# Reading an antibody interface with HPr, residue by residue

The target is the phosphocarrier protein HPr from Bacillota (residues written without a prefix): MIKKELKITNDMGLHARPAAIFIQHANKYKSNILISKENSTVNAKSIMGVMALSVGNGDEIVLKADGEDEKEAMDDLMNLLEEGLAKLS

The starting antibody Fv, with heavy (H:) and light (L:) chains each numbered sequentially: VH: QVQLQQSGPRLVRPSQTLSLTCAISGDSITSGAPIDSWIRQSPSRGLEWLGRTDVRKGGRNYYAVSVKSRITVNPDTSRNQFTLQLNSVTPEDTALYYCARWVQHTDTPVESFYWGQGTLVTVSS VL: QSALTQPASVSGSPGQSITISCTGTSSDVGDGNFVSWYQQHPDKAPKVLLYDVTNRPSGVSSRFSGSKSGNTASLTISGLQAEDQADYHCSSITLGLLEVFGGGTKLTVL

The two are predicted to dock like this:
């Protein structure tokens, strides 16, 4: 199990198209992937879950990946959250 | 048991505002990670998603393009309910209206889906 | 008009398998895994059978399965039973996070 914390810096956070792209990336992996904000934890592969978490610019989140491909999943998703989503509007 | 109980008028005149309420029993509207939606159904349009609200802080409302200029969906946490307000209705808005709730519980990511009983609303003079 | 295309009706005999298609575009079906399927009996609210293309909620029979290829999602019902006679709807969430429904499919069990 790999756990990483980060602060969301893209303008839209995980709303609209950035949320859809994040979830598409999470669904590439077999690992169980959870994303947390404050007291709520949701399945990162669930579009309804990610939307309900309401992650905005400046929010702190925790990402967890657990499975055979947990390293690949974490590397991809952290790269996306730190840099890739900023190119989306 | 969690249940969604709808209330509101069955007849609304053209140009008026349609207001419907979806009350949640057996759970708090803020429990877990919820998404609360309105969907309507008519013979001519089938099922049509109207919009949803996210009761959590920082949440966003999303509305179907066809009604975006006339619709508001609001949570009311003090009454444990959420509402639909659709302005300037026409006979094209005659439909069976459903509220629906999706919630993922925080301790185990188990998803639960709930639907209200439906409210048939006729828009007619 | 419905944004997703479903056949208006399908039929099958008890014990058979049937498939209902849901065809959209790359922006609503093809690029995402956001398709849901609903069963609706007369005078009842819809019930979720599948979400995220393949996932079954607790309490839904394993006879219901889903798949997607290109811009078409499919619901398969195996071991058809009389109580499967109902309307079936697909929906998807677009990349703009709006939801769209198909026109519905009436399944008749002969």
């Amino acid at each position: 199990m790999i756990k990483k914390e980060l602060k969301i810096t893209n303008d839209m956070g995980l709303h609209a198209r950035p949320a859809a792209i994040f979830i598409q990336h999470a669904n590439k992996y077999k690992s169980n992937i959870l994303i947390s904000k404050e007291n709520s934890t949701v399945n990162a592969k669930s579009i309804m879950g990610v939307m309900a978490l309401s992650v905005g610019n400046g929010d702190e989140i925790v990402l967890k990946a657990d499975g055979e491909d947990e390293k690949e999943a974490m590397d991809d998703l952290m790269n996306l959250l730190e840099e890739g989503l900023a190119k989306l509007s | 048991q969690v249940q969604l109980q709808q209330s509101g008028p069955r007849l609304v005149r053209p140009s008026q505002t349609l207001s419907l309420t979806c009350a949640i029993s057996g759970d708090s509207i803020t429990s877990g990670a919820p998404i609360d939606s309105w969907i309507r159904q008519s013979p001519s349009r089938g099922l049509e998603w109207l919009g949803r609200t996210d009761v959590r802080k920082g949440g966003r409302n999303y509305y179907a393009v066809s009604v975006k200029s006339r619709i508001t969906v609001n949570p009311d946490t003090s009454r444990n309910q959420f509402t639909l307000q659709l302005n300037s209705v026409t006979p094209e808005d005659t439909a069976l209206y459903y509220c629906a709730r999706w919630v993922q519980h925080t301790d185990t990511p188990v998803e639960s889906f709930y639907w209200g009983q439906g409210t048939l609303v006729t828009v007619s003079s | 008009q419905s944004a997703l295309t479903q056949p208006a009706s399908v039929s099958g005999s008890p014990g058979q398998s049937i498939t209902i298609s849901c065809t959209g575009t790359s922006s609503d079906v093809g690029d995402g895994n956001f398709v849901s399927w609903y069963q609706q009996h007369p005078d009842k609210a819809p019930k979720v059978l599948l979400y995220d293309v393949t996932n079954r909620p607790s309490g839904v029979s394993s006879r219901f399965s889903g798949s997607k290829s290109g811009n078409t999602a499919s619901l398969t019902i195996s071991g058809l039973q009389a109580e499967d006679q109902a309307d079936y709807h697909c929906s998807s969430i677009t990349l703009g996070l709006l939801e769209v429904f198909g026109g519905g499919t009436k399944l008749t069990v002969l």

Every structure and outcome here is a model's prediction, and none comes from an experiment.

## The loops around target M48, M51 and A52

Round 1 is H:G32→E + L:L95→I + L:L97→V. H:G32 grazes S40, L:L95 brushes A16, R17, A20 and Q24, and L:L97 rests against H15, A16, I47 and M51. Binding holds steady, per the model, so the starting design remains the template, the best design so far. H:E32 still only grazes S40, L:I95 settles against R17, and L:V97 keeps just M51. The gain and losses may cancel.

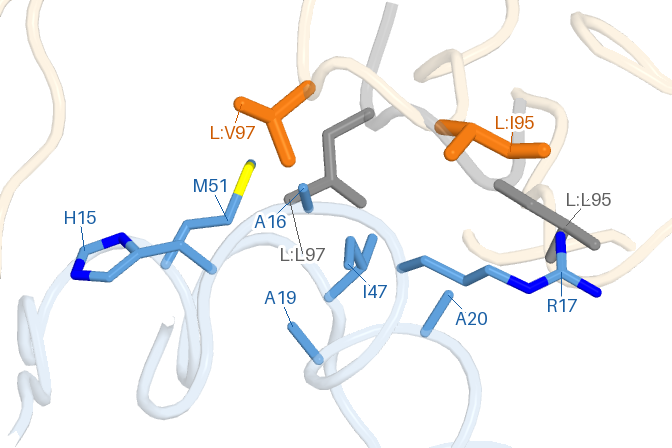
L:L97→V and L:L95→I near target H15, A16, R17, I47 and M51, with old side chains gray, new ones orange and target residues blue. Dashes in these pictures mark polar contacts in a single prediction; only those that persist from model to model count as bonds in the text.

Round 2 is H:K57→Y + H:W102→Y. H:K57 skims K37 and S54, while H:W102 in CDR-H3 covers M48, G49 and A52. With both tyrosines in place, the binder is expected to bind about the same, and neither is kept. H:Y57 leans on S54 and H:Y102 retains M48 and A52, suggesting that a smaller ring can serve this patch.

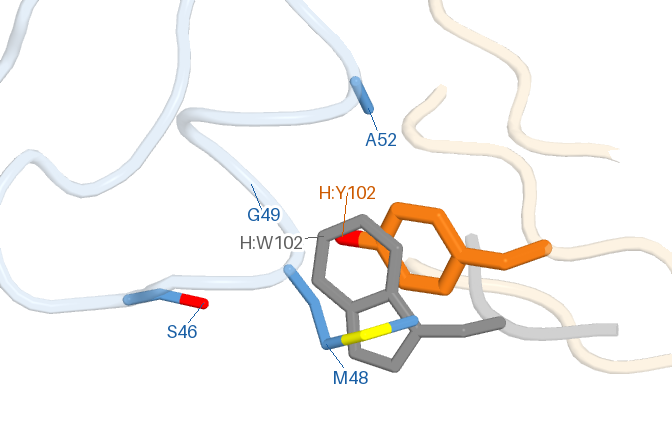
H:W102→Y beside target S46, M48, G49 and A52.

Round 3 is H:D54→N + H:W102→Y. H:D54 in CDR-H2 hydrogen-bonds to S54, and H:W102 lies over M48, G49 and A52. Relative to the template, predicted binding improves greatly, and both substitutions carry forward. H:Y102 again covers M48 and A52, while H:N54 bonds to the backbone of M51 and A52. Nearby, H:R56 gains a bond to the L53 backbone, and the backbones of H:K57 and H:G58 bond to S54.

Unlike aspartate, asparagine can donate hydrogen bonds to backbone carbonyls, which may seat the whole loop. Round 2 points toward H:N54 as the cause, though it is never tested alone.

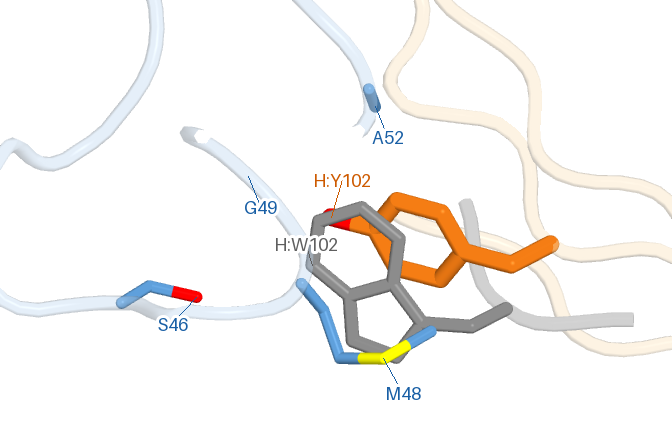
H:W102→Y with target S46, M48, G49 and A52.

Round 4 is H:I35→M + L:F34→H. H:I35 sits against M48, M51 and A52, and L:F34 against I23 and I47. Modelled binding drops sharply, and the template stays. H:M35 keeps the same partners, but L:H34 trades I23 for M48, and L:D52 loses its hold on S46. A polar ring probably suits this greasy patch poorly, although the flexible methionine could also cost something.

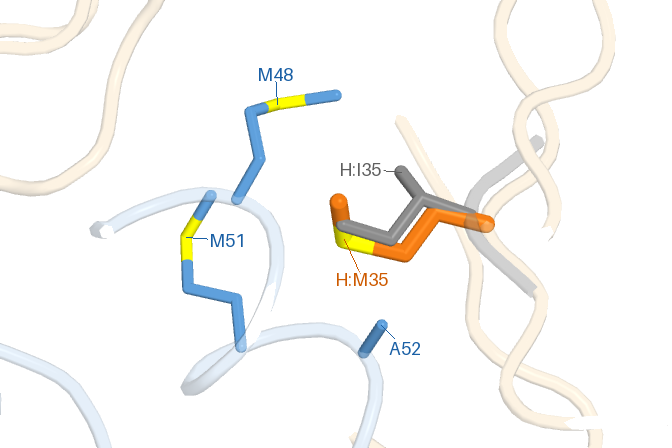
H:I35→M against target M48, M51 and A52.

## Around target R17 and the K37–V42 stretch

Round 5 is H:P109→L + L:D31→A + L:G96→D. H:P109 and L:G96 make no lasting target contact, and L:D31 bonds to Q24 through its backbone. With these in place, the binder is predicted to bind better, and it becomes the template. H:L109 reaches L34, T41 and V42, L:A31 keeps the backbone bond, and L:D96 forms a salt bridge with R17, which L:L95 now also contacts. Added hydrophobic contact and charge pairing are both plausible contributors.

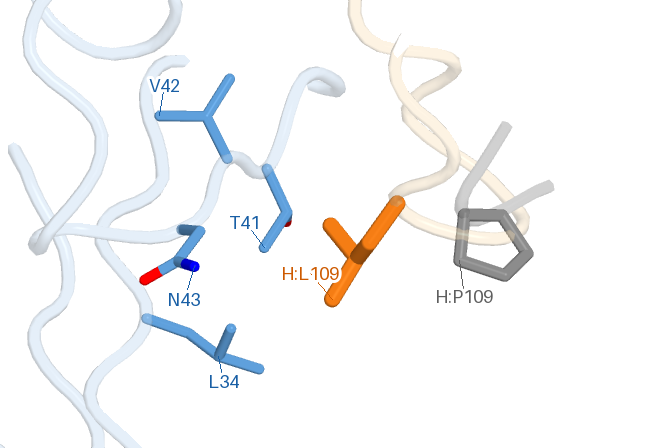
H:P109→L near target L34, T41, V42 and N43.

Round 6 is H:R52→I + H:R56→M. H:R52 rests on M51. H:R56 lies against L53 and bonds to S40 and the A52 and L53 backbone, close to the like-charged K37. Predicted binding is essentially unchanged, so the template stands. Both replacements make only glancing contact, and H:G59 loses its backbone bond to S54. Relief of charge repulsion may offset the lost bonds.

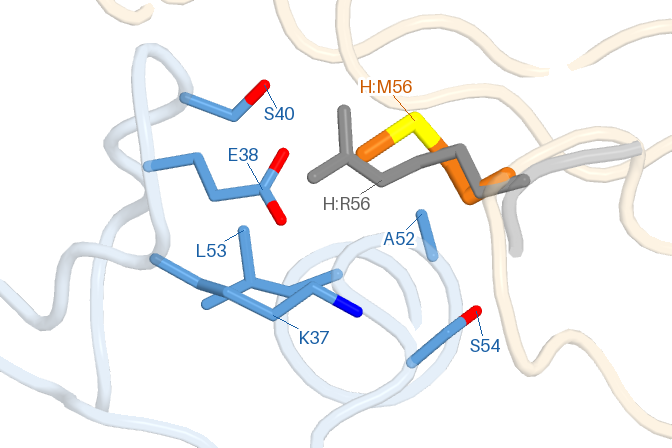
H:R56→M among target K37, S40, A52, L53 and S54.

Round 7 is H:P34→E + H:Y102→F + L:D96→Q. H:P34 grazes A52, H:Y102 covers M48 and G49 and bonds to the G49 backbone, and L:D96 pairs with R17. Binding holds steady, per the model, and nothing carries forward. H:E34 makes a backbone-to-backbone bond with A52, H:F102 covers M48 and A52, and L:Q96 gives up the salt bridge. H:N54 loses its bonds to M51 and A52, while H:R56 pairs with E38. These shifts may compensate, and the tyrosine hydroxyl looks dispensable here.

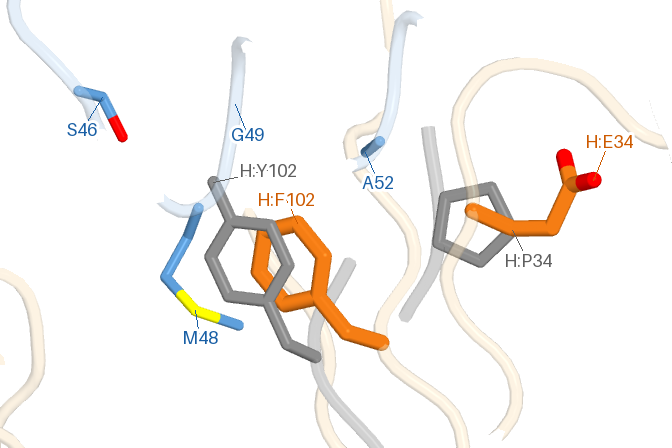
H:Y102→F and H:P34→E near target S46, M48, G49 and A52.

Round 8 is H:R56→N + H:T106→E. H:R56 bonds to S40, A52 and L53, and H:T106 leans on S40. With this pair in place, expected binding is about the same, and the template is retained. H:N56 only brushes A52, while H:E106 lies against N39. As in round 6, the arginine's bonds seem to bring little net benefit so close to K37.

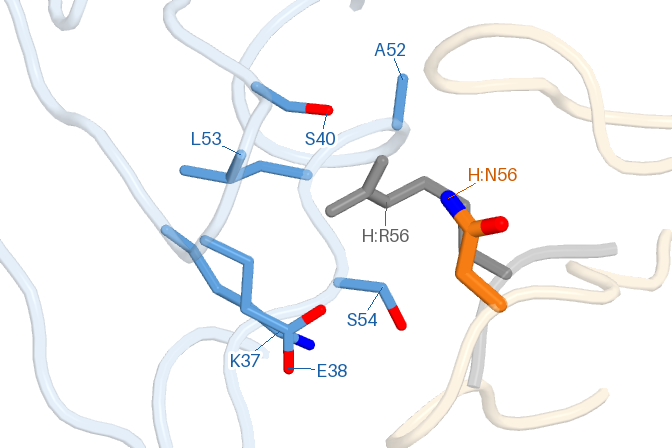
H:R56→N among target K37, S40, A52, L53 and S54.

## Target H15, Q24 and the CDR-H3 flank

Round 9 is H:G58→A + L:L97→Y. The H:G58 backbone bonds to H15, and L:L97 touches A16, I47 and M51. Computed binding stays level with the template, which is kept. H:A58 adds a backbone bond to S54 and L:Y97 extends to H15 and A19, but H:Y62 loses its packing against A16. The larger ring may mostly redistribute contact.

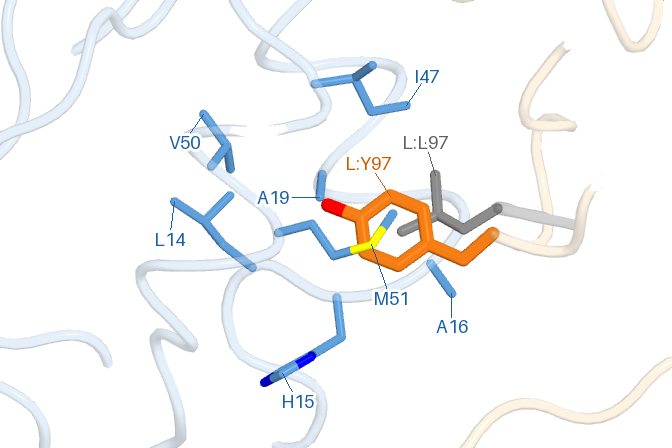
L:L97→Y beside target H15, A16, A19, I47 and M51.

Round 10 is H:Q104→S + L:A31→Q. H:Q104 touches V42 and bonds to the N43 backbone, while the L:A31 backbone bonds to Q24. Modelled binding holds steady, and neither substitution is adopted. H:S104 scarcely reaches V42 and G49, L:Q31 hydrogen-bonds to Q24, and the salt bridge from L:D96 to R17 disappears. That bridge again appears not to be essential.

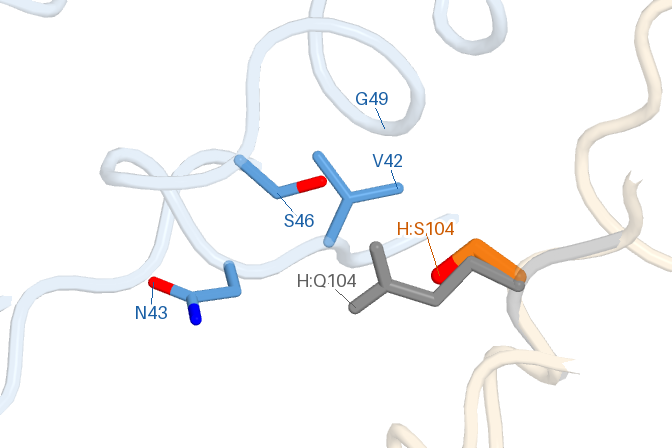
H:Q104→S near target V42, N43, S46 and G49.

Round 11 is H:R60→Y + L:A31→V. H:R60 lies along M12 and H15, and L:A31 has its backbone bond to Q24. With both in place, the binder is predicted to bind much the same, so the template stays. Both new residues reproduce the old contacts. Presumably a ring can replace arginine's long flank, and the backbone bond asks little of the side chain.

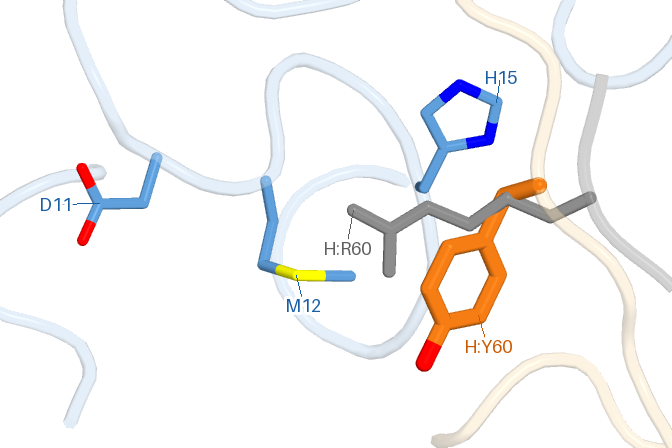
H:R60→Y beside target D11, M12 and H15.

Round 12 is H:H105→D + H:E111→K, both in CDR-H3. H:H105 has no stable target contact, and H:E111 hydrogen-bonds to S46. Relative to the template, predicted binding improves, and both carry forward. Neither new residue holds a steady contact. H:N54 now meets S54, H:T106 meets N39, H:Q104 trades V42 for a bond to the T41 backbone, and H:L109 leaves T41. These contacts do not clearly explain the gain, which may reflect a change in loop shape.

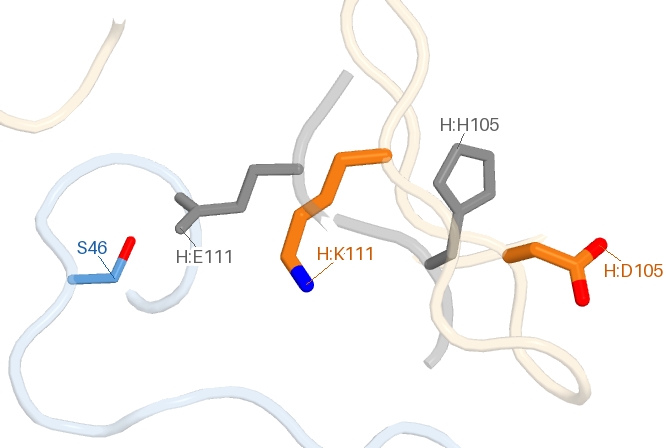
H:E111→K and H:H105→D with target S46.

## The CDR-H2 turn and the I47–A52 face

Round 13 is H:K57→N + L:F34→N. The H:K57 backbone bonds to K37, and L:F34 covers A20 and I47. Binding drops steeply, per the model, and the pair is discarded. Both asparagines make only marginal contact, and H:G58 and H:G59 lose their bonds to S54, although H:N54 gains one and L:N33 bonds to N27. Together with round 4, this suggests that L:34 needs a hydrophobic side chain, but the disturbed CDR-H2 turn may share the blame.

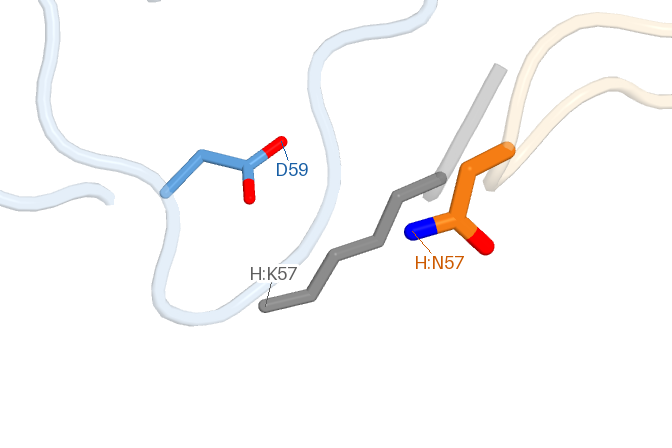
H:K57→N with target D59.

Round 14 is H:G58→A + H:Y102→V + L:L97→I. The H:G58 backbone bonds to H15 and S54, H:Y102 covers M48 and A52, and L:L97 nestles among H15, A16, A19, A20, I47 and M51. With these in place, the binder is expected to bind far worse, so the template stands. H:A58 loses steady contact, H:V102 reaches only M48, and L:I97 lets go of H15 and A19. Since H:A58 is tolerated in round 9, the missing ring is a likelier cause, perhaps along with isoleucine's different shape.

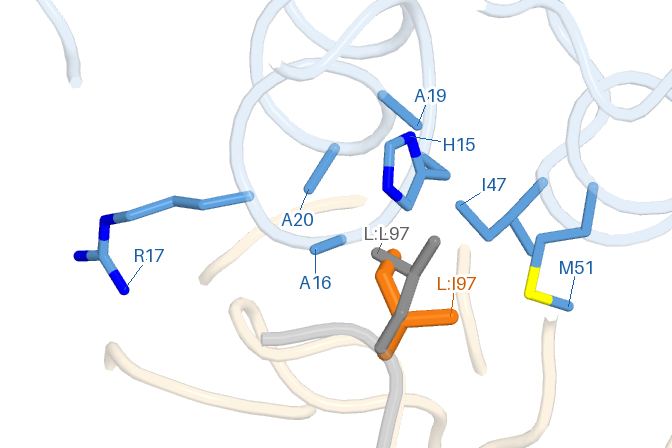
L:L97→I among target H15, A16, A19, A20, I47 and M51.

Round 15 is H:Y102→I + L:A31→H. H:Y102 spans M48 and A52, and the L:A31 backbone bonds to Q24. Predicted binding deteriorates severely, and neither is kept. L:H31 adds a side-chain bond to Q24, but H:I102 misses A52, as valine does, and L:Y51 leaves M48. Because L:31 accepts several other residues, the simplest inference is that a branched aliphatic side chain cannot replace the broad ring at H:102.

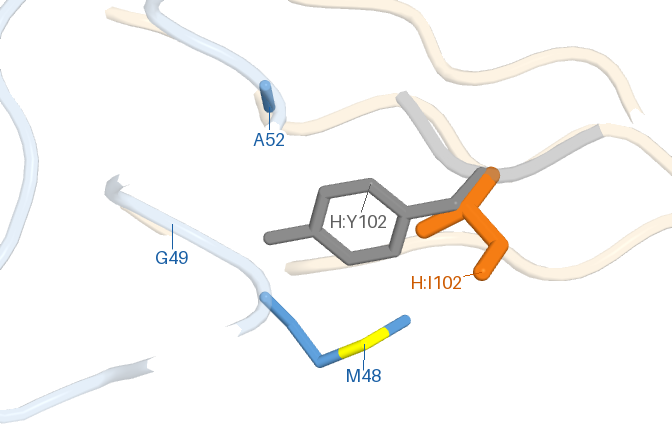
H:Y102→I against target M48, G49 and A52.

Round 16 is H:G58→N + L:L95→I. H:G58 makes backbone bonds to H15 and S54, and L:L95 rests on R17. Modelled binding holds steady, leaving the template as it is. H:N58 keeps those bonds, touches G56, and bonds to D59 and the N57 backbone, while L:I95 adds A20. The new polar contacts may only repay the cost of displacing water.

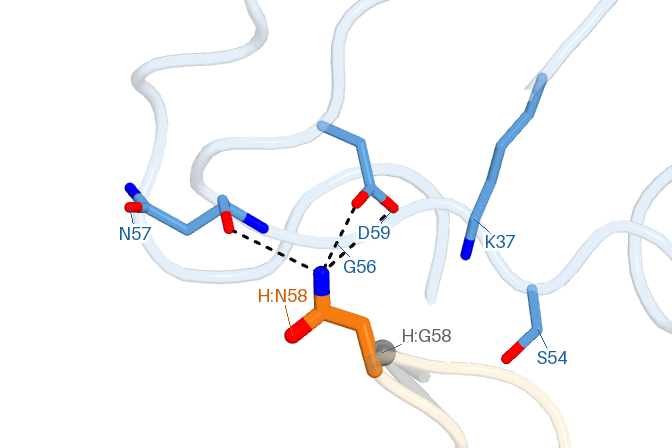
H:G58→N near target S54, G56, N57 and D59.

Round 17 is H:I35→L + H:F113→Y + L:D52→N. H:I35 touches M51 and A52, H:F113 touches M48, and L:D52 sits against S46 and hydrogen-bonds to it. With these in place, the binder is predicted to bind worse, and they are dropped. H:L35 adds M48, but H:Y113 loses steady contact and L:N52 only grazes S46. Those two losses probably outweigh the gain, conservative as all three substitutions look.

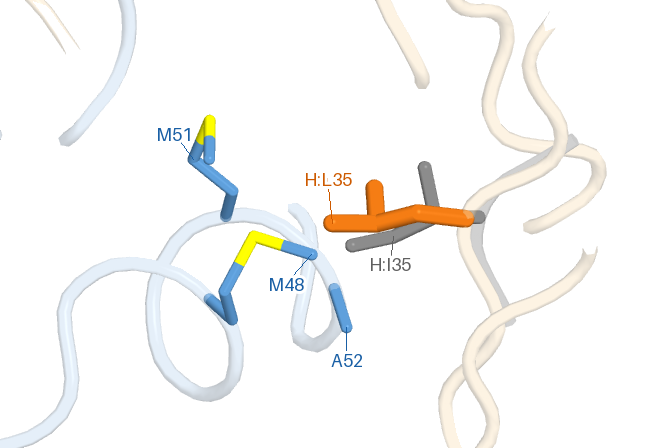
H:I35→L against target M48, M51 and A52.

## What HPr wants from a binder

The best design overall comes from round 12, and its sequence is: VH: QVQLQQSGPRLVRPSQTLSLTCAISGDSITSGAPIDSWIRQSPSRGLEWLGRTNVRKGGRNYYAVSVKSRITVNPDTSRNQFTLQLNSVTPEDTALYYCARYVQDTDTLVKSFYWGQGTLVTVSS VL: QSALTQPASVSGSPGQSITISCTGTSSDVGAGNFVSWYQQHPDKAPKVLLYDVTNRPSGVSSRFSGSKSGNTASLTISGLQAEDQADYHCSSITLDLLEVFGGGTKLTVL

It carries H:D54→N + H:W102→Y + H:H105→D + H:P109→L + H:E111→K + L:D31→A + L:G96→D. Its predicted binding is far better than the start's, and its interface is modelled with confidence.

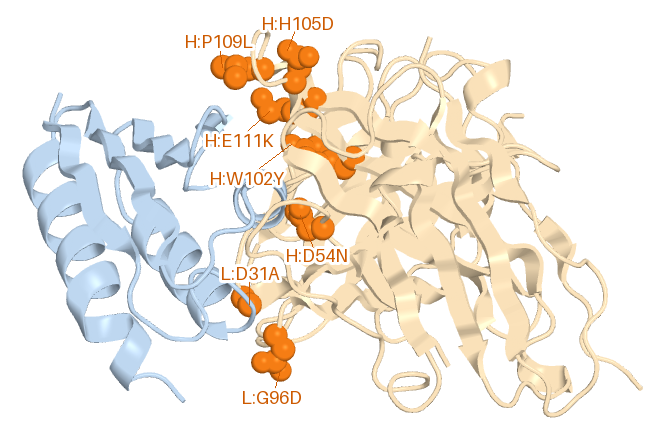
The whole final complex, with the target pale blue, the binder pale orange and side chains that differ from the start as orange spheres.

The predictions favor hydrophobic cover over target I47, M48, M51 and A52. The clearest preferences are an aromatic ring at H:102, where W, Y and F all serve, and phenylalanine at L:34. H:I35, H:F113 and L:L97 complete that cover, with L:D52 bonding to S46 alongside. They also favor asparagine at H:54, offering hydrogen bonds to the M51 and A52 backbone while the CDR-H2 turn lies against S54.

H:L109, L:A31 and L:D96 are favored as one group, and H:D105 and H:K111 as another. Since every round changes several residues, single-position preferences remain inferences. H:56, H:60 and L:31 look permissive, and extra polar contacts at the edge bring no reliable predicted gain.

The substitutions to avoid are valine or isoleucine at H:102, histidine or asparagine at L:34, and combinations that pull H:113 off M48 and L:52 off S46.